User: The target is the hydrogenase maturation factor HypA, from Pseudomonadota.

Target sequence: MHELSVCLSLINQVQQHTKEQGAQRVSSIQLSVGPLSGVEIPLLKNAFSLCHKGTVAEGASLEISVPQVKVECDDCEMTSEVTPNNLTCPNCLNWRTRLIQGDELMLLRLEFALSLPINSPFKVNKPWSVK

Starting nanobody, numbered sequentially: QVQLQESGGGLVQAGDSLRLSCTTSGSISSIKRTGWFRQAPGEEREFGASIDWDGDAYYADSVKGRFTISRDNAKNTVYLQMNSLKAEDTAVYYCAASDYYVGIIEEFYEYWGQGTQVTVSS

Computed backbone of the complex, before any changes:
């Protein structure tokens, strides 16, 4: 399903970052999965349980945060937190808004299991899928 | 187009060693991982071992310590050195490769060889 291909893309990027940093394995992967990303977190977790074995991500914890949905109003130009089901500007009550946060798939941080202890998480802060 | 060709299979005695080869050709610059799967008669195909383009290797528990996967970039060839062979190692061995850093799930491998028979007699 869609979440399997998203998970394979994640592992590819994790592998690239791991090799670039000279590490062998990751112990923790920290993600941001927007409510409007089209990715369902329970399905992504299930996909990861299948995909991680035999990769640099084997046995890694998958920590997922859910960002707020934010829009910018075309009329009043205010940024507002909204629900995924209603992107209407709460100040102007019009539907003419632009999504500025809430549809992202972001790889936030990696922790490597290279040596003991690993003290500093590696910050990534990049999208990992463009589908 | 990527093509994989296995060789080195055959009949050996339990306790013997055997070395399989998988040569890749075609549009191979994108390949990230090459590995070996095996299928015993009447069983599902199972993961054996894999190696990344830069040499990192991964093994199934059933072969860990007995099998060694390696690669020769000059020959575009991946080897599976199989030591201390047992009757249960009897299977058709398939080379598989992927453009992604995939794990043990065979459905994620895009390219497959035709297989080579390994038979271990007791």
């Amino acid at each position: 399903m869609h979440e399997l291909s998203v998970c394979l893309s994640l592992i590819n990027q994790v592998q690239q970052h791991t090799k670039e940093q000279g590490a062998q394995r990751v112990s923790s992967i920290q993600l941001s999965v927007g409510p409007l990303s089209g990715v369902e977190i329970p399905l992504l977790k299930n996909a990861f349980s299948l995909c991680h074995k035999g990769t640099v991500a084997e046995g890694a914890s998958l920590e997922i945060s859910v960002p707020q949905v934010k829009v910018e109003c075309d009329d009043c130009e205010m940024t507002s937190e909204v629900t995924p089901n209603n992107l209407t500007c709460p100040n102007c009550l019009n539907w003419r808004t632009r999504l500025i946060q809430g549809d992202e798939l972001m790889l936030l941080r990696l922790e490597f299991a290279l040596s003991l202890p690993i003290n500093s998480p590696f910050k990534v802060n990049k999208p990992w899928s463009v589908k | 187009q990527v093509q994989l060709q296995e060789s080195g299979g055959g009949l050996v005695q339990a306790g013997d060693s055997l070395r399989l080869s998988c040569t890749t050709s075609g549009s191979i610059s994108s390949i990230k991982r090459t590995g070996w799967f095996r299928q015993a008669p009447g069983e599902e195909r199972e993961f054996g071992a894999s190696i990344d383009w830069d040499g990192d290797a991964y093994y199934a528990d059933s072969v860990k310590g007995r099998f060694t996967i390696s690669r020769d970039n000059a020959k575009n060839t991946v080897y599976l050195q199989m030591n201390s062979l047992k009757a249960e190692d009897t299977a058709v061995y398939y080379c598989a490769a992927s453009d992604y850093y995939v794990g043990i799930i065979e459905e994620f491998y895009e390219y497959w060889g035709q297989g080579t028979q390994v038979t271990v007699s007791s």

Model: The structures here are computed, and every verdict on binding is inferred from them rather than measured.

User: What comes of swapping the nanobody's R to F at position 33 and I to P at position 104?

Model: Predicted binding is much weaker. R33 in CDR1 hydrogen-bonds to the backbone of target G54, and I104 in CDR3 pairs backbone to backbone with target K53. The candidate has no reliable placement. Phenylalanine's side chain cannot donate a hydrogen bond and proline lacks a backbone NH, so either swap could be responsible.

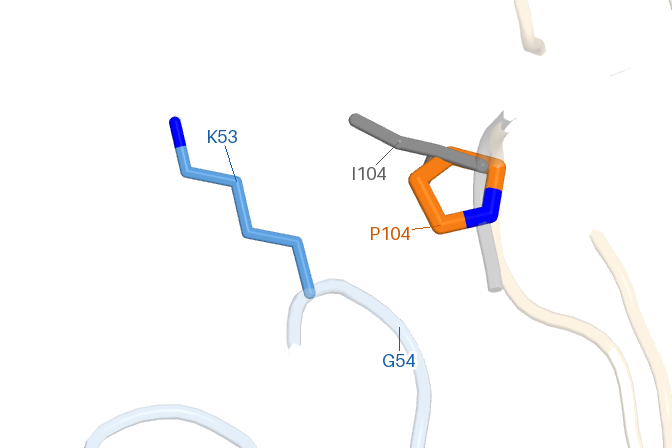
I to P at position 104, overlaid on the earlier pose near target K53 and G54, with the old side chain gray, the new one orange and target residues blue. The close-ups each come from a single predicted structure, whose polar contacts are dashed; a bond that most other predictions lack is treated as absent in the text.

User: What about R to K at position 33 with F to Y at position 108?

Model: This candidate is less likely to bind, by the model, and its position is uncertain. Lysine keeps the charge but may miss target G54. Tyrosine adds a hydroxyl where CDR3's F108 rests against target L4, L8 and C51, perhaps a poor match for that nonpolar patch.

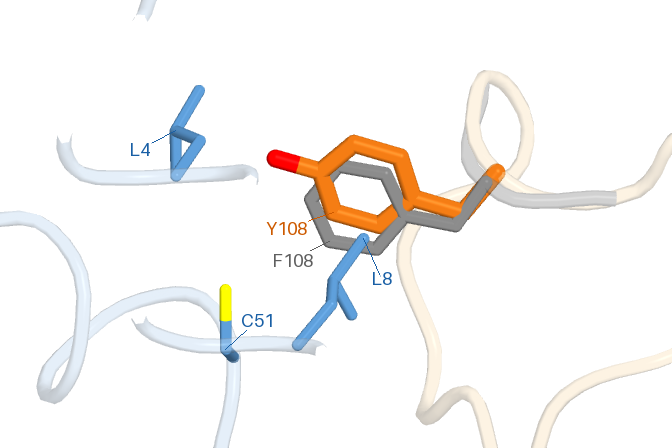
F to Y at position 108, with target L4, L8 and C51.

User: And Y to N at position 100?

Model: Predicted binding is stronger, and this becomes the template, the design that further swaps build on. Both side chains lie against target N12 from CDR3. A small amide may suit that polar neighbour, though the contacts alone don't explain the gain.

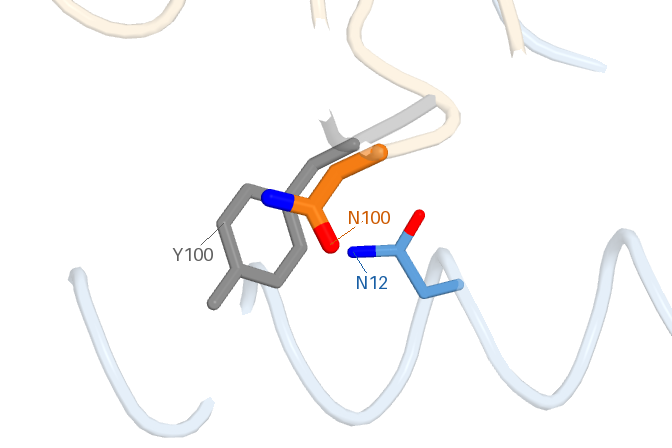
Y to N at position 100, with target N12.

User: How does Y to Q at position 58 fare?

Model: By the model, it is far less likely to bind. In this template, Y58 of CDR2 hydrogen-bonds to target Q15 and leans on target G54 and T55. The candidate finds no dependable pose, possibly because glutamine cannot span both sites.

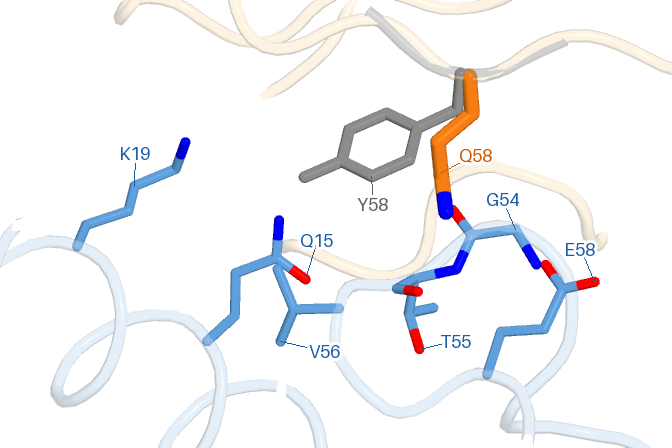
Y to Q at position 58, overlaid on the earlier pose near target Q15, K19, G54 and T55.

User: Suppose Y to Q at position 58 comes with D to E at position 99?

Model: Predicted binding again falls far below the template's. D99 in CDR3 has no consistent contact with the target, and lengthening it does not restore a trustworthy pose without Y58.

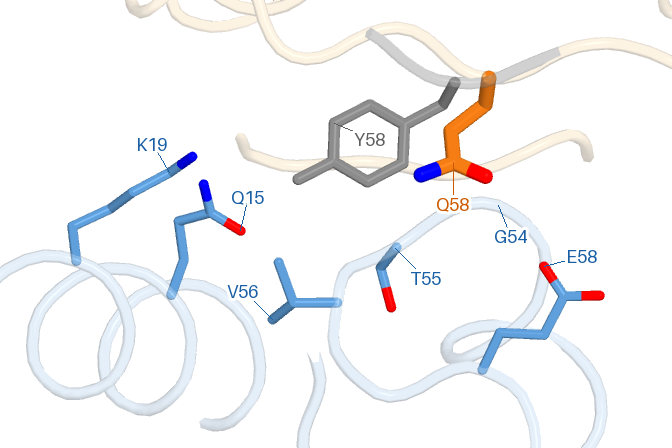
Y to Q at position 58, with target Q15, K19, G54 and T55.

User: What about I to V at position 105 and F to L at position 108?

Model: The pair is more likely to bind, by the model, and becomes the template. In CDR3, V105 keeps target L50 and L108 keeps target L4 and L8, while both let go of target C51. Elsewhere, binder D52 and Y58 lose their hydrogen bonds to target Q15, and binder Y101 leaves target K19. Smaller nonpolar side chains may seat better on these helices, but neither swap can be credited alone.

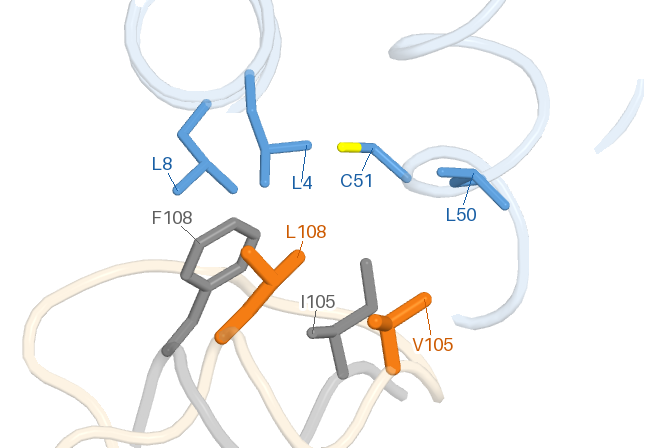
I to V at position 105 and F to L at position 108, with target L4, L8, L50 and C51.

User: And D to L at both positions 52 and 54?

Model: Predicted binding drops sharply, with no convincing pose. In CDR2, D52 only grazes target Q15, but D54 forms a salt bridge with target K19. Leucine cannot pair with that charge, which plausibly contributes.

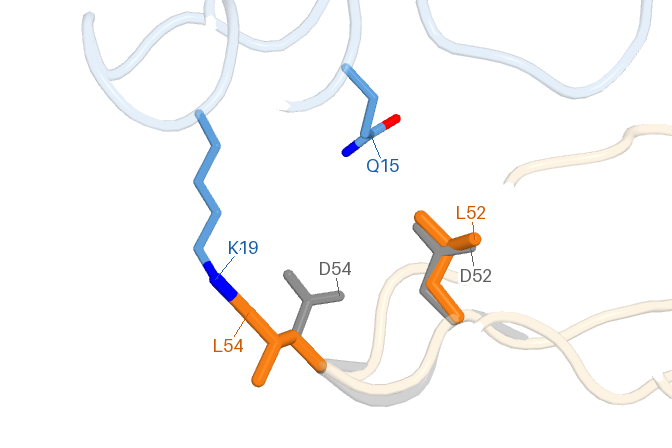
D to L at positions 52 and 54, with target Q15 and K19.

User: What happens with G to T at position 103 and I to E at position 104?

Model: The model makes this candidate much less likely to bind. CDR3's G103 merely skims the target loop, whereas T103 hydrogen-bonds to the backbone of target K53 and presses on target G54. E104 trades isoleucine's backbone bond and packing for a salt bridge with that same K53, and binder V102 reaches target C51. However, binder R33 loses target G54, and binder N100 loses its packing and hydrogen bond with target N12. The new contacts seem to cost more than they bring.

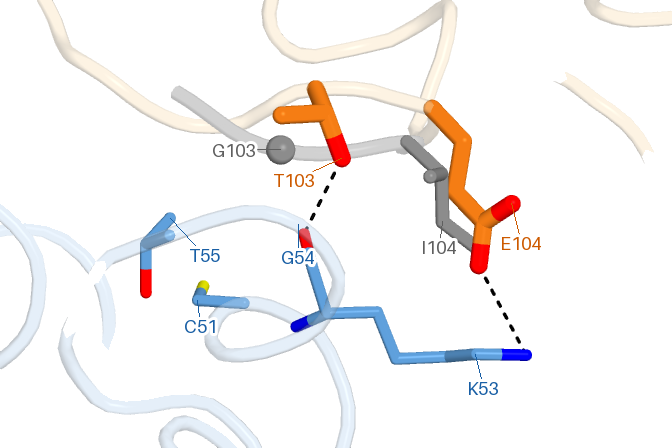
G to T at position 103 and I to E at position 104, with target C51, K53, G54 and T55.

User: How do Y to Q at position 58 and D to E at position 99 fare on the current template?

Model: Here predicted binding is stronger, so both swaps enter the template. Y58 only lies against target G54, while Q58 also hydrogen-bonds to its backbone. E99 brushes target N12, and binder V105 gains target K53, although binder R33 loses target G54 and binder L108 loses target L8. The same pair hurts when Y58 bonds to target Q15. With that bond already gone, the tyrosine is probably easier to replace.

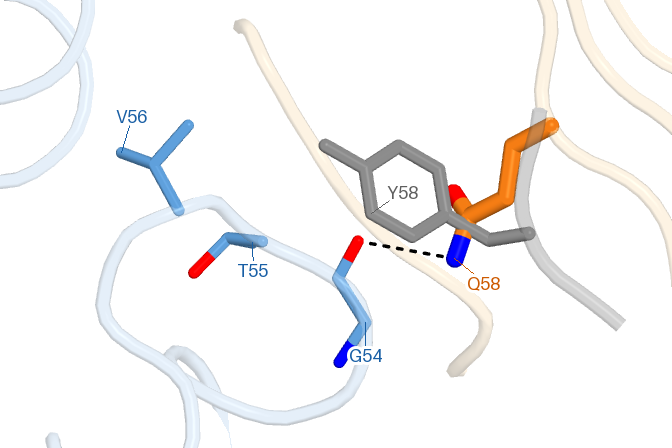
Y to Q at position 58, with target G54, T55 and V56.

User: What about Q to N at position 58 with N to D at position 100?

Model: That weakens predicted binding. The shorter N58 keeps the hydrogen bond to target G54 but loses the packing. D100, like N100, touches target L8 and hydrogen-bonds to target N12. Either the lost packing or a charge beside leucine could be the cost.

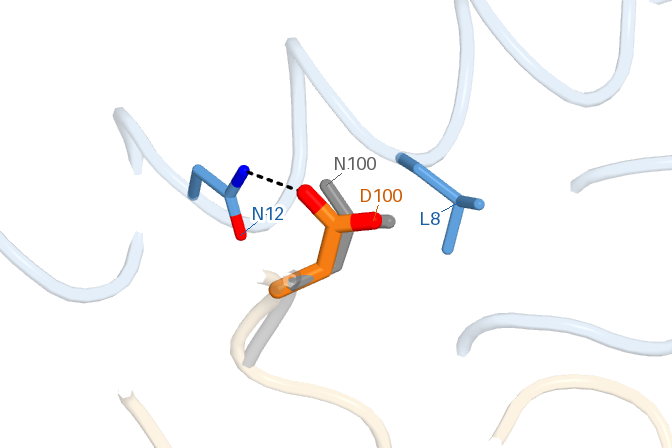
N to D at position 100, with target L8 and N12.

User: And G to T at position 103 with L to G at position 108?

Model: Binding is far less likely, by the model, and no pose is credible. Glycine removes the side chain covering target L4 and C51, while threonine adds bulk close to target K53, G54 and T55. Both could hurt.

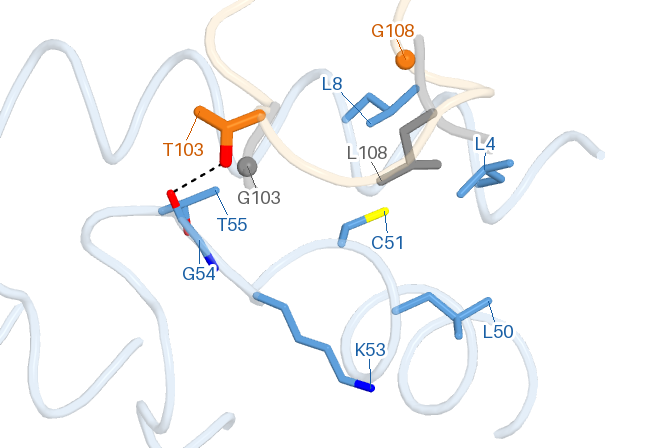
G to T at position 103 and L to G at position 108, with target L4, L8, L50, C51 and K53 to T55.

User: What does G to R at position 103 do alone?

Model: It leaves predicted binding much weaker, and the nanobody cannot be placed reliably. G103 sits right by the target loop, so arginine may not fit, or CDR3 may need glycine's flexibility.

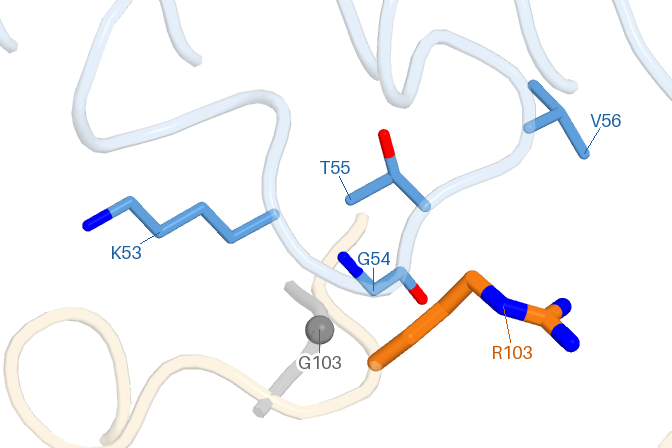
G to R at position 103, overlaid on the earlier pose near target K53 to V56.

User: How about N to Y at position 100 and L to F at position 108?

Model: Restoring these starting residues makes the candidate much less likely to bind, by the model. Y100 spreads over target L8, S9 and N12 but lacks asparagine's hydrogen bond. F108 keeps target L4 and C51 and adds target L50, which binder V105 loses. Broader contact apparently does not mean a better fit.

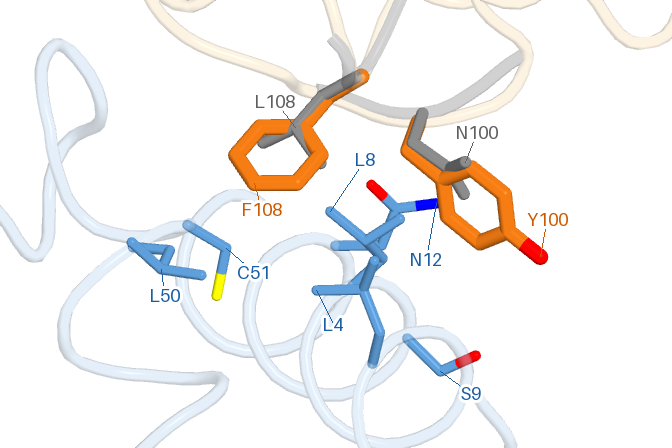
N to Y at position 100 and L to F at position 108, with target L4, L8, S9, N12, L50 and C51.

User: And N to S at position 100 with L to F at position 108?

Model: Predicted binding is far weaker, with no settled pose. Serine may be too short to bridge target L8 and N12 as asparagine does, though the ring at binder position 108 could also be responsible.

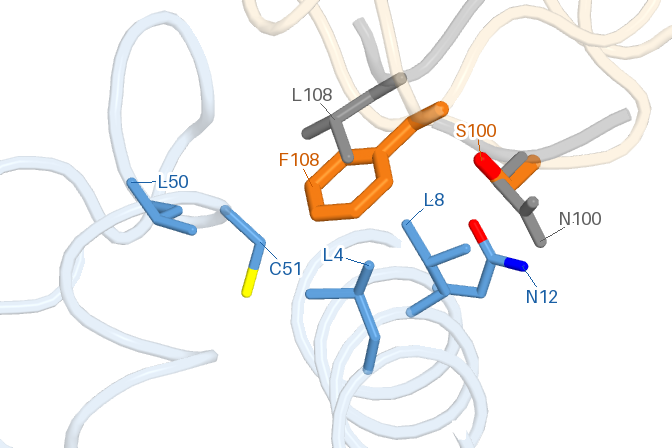
N to S at position 100 and L to F at position 108, with target L4, L8, N12, L50 and C51.

User: What about N to L at position 100 by itself?

Model: The model finds binding much less likely and offers no firm placement. Leucine is about asparagine's size and could touch target L8, but its side chain cannot hydrogen-bond to target N12. That suggests the amide matters.

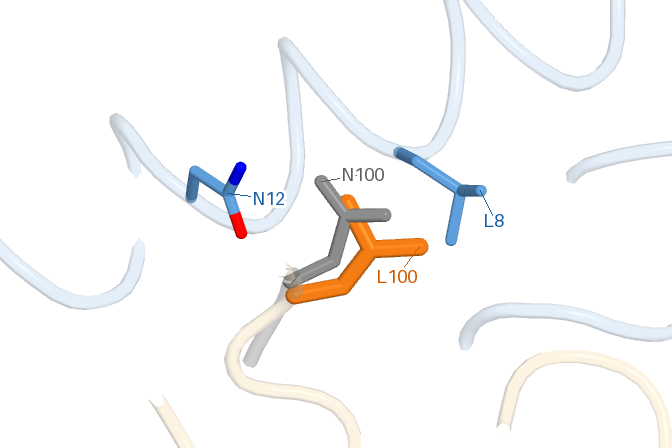
N to L at position 100, overlaid on the earlier pose near target L8 and N12.

User: And G to L at position 103?

Model: Predicted binding is much weaker, and the pose is unresolved. An uncharged side chain fails where arginine does, pointing to limited room by the target loop or a need for glycine's backbone freedom.

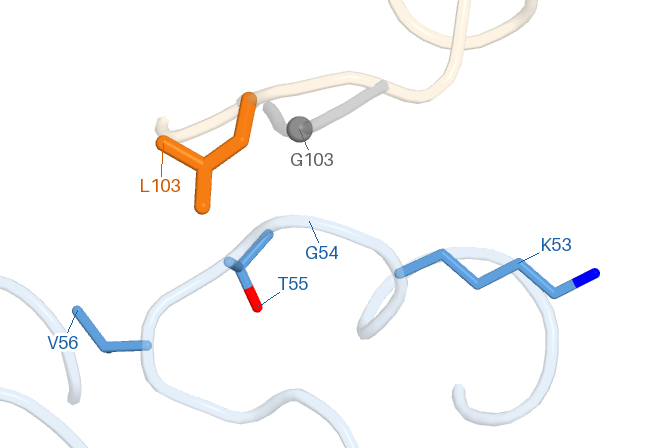
G to L at position 103, overlaid on the earlier pose near target K53 to V56.

User: Which design comes out best overall?

Model: It is the template carrying Q58, E99, N100, V105 and L108. By the model, it is far more likely to bind than the starting nanobody, although confidence in its interface is only moderate.

Its sequence: QVQLQESGGGLVQAGDSLRLSCTTSGSISSIKRTGWFRQAPGEEREFGASIDWDGDAQYADSVKGRFTISRDNAKNTVYLQMNSLKAEDTAVYYCAASENYVGIVEELYEYWGQGTQVTVSS

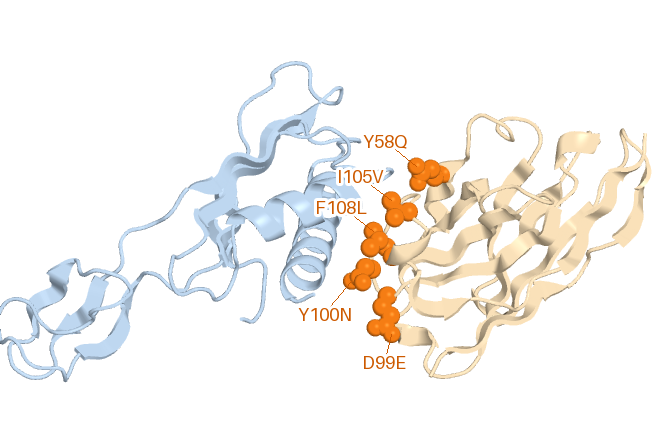
The whole final complex, with the target pale blue, the binder pale orange and side chains that differ from the start as orange spheres.

User: What does this target want from a binder?

Model: The predictions favor modest nonpolar side chains on the target's hydrophobic patch, with binder V105 on target L50 and binder L108 on target L4 and C51. Along the target helix, they favor binder N100 hydrogen-bonding to N12, binder Y101 lying over N12 and Q15, and acidic binder D54 and D56 facing K19. At the target loop, binder I104 pairs with the backbone of K53 and binder Q58 with that of G54, though glutamine is favored only in the template with V105 and L108.

On the binder, the predictions argue against replacing G103 or losing the amide at position 100. Less certainly, since these come from paired swaps, they disfavor proline or glutamate at 104, rings or glycine at 108, and leucines in place of the aspartates at 52 and 54.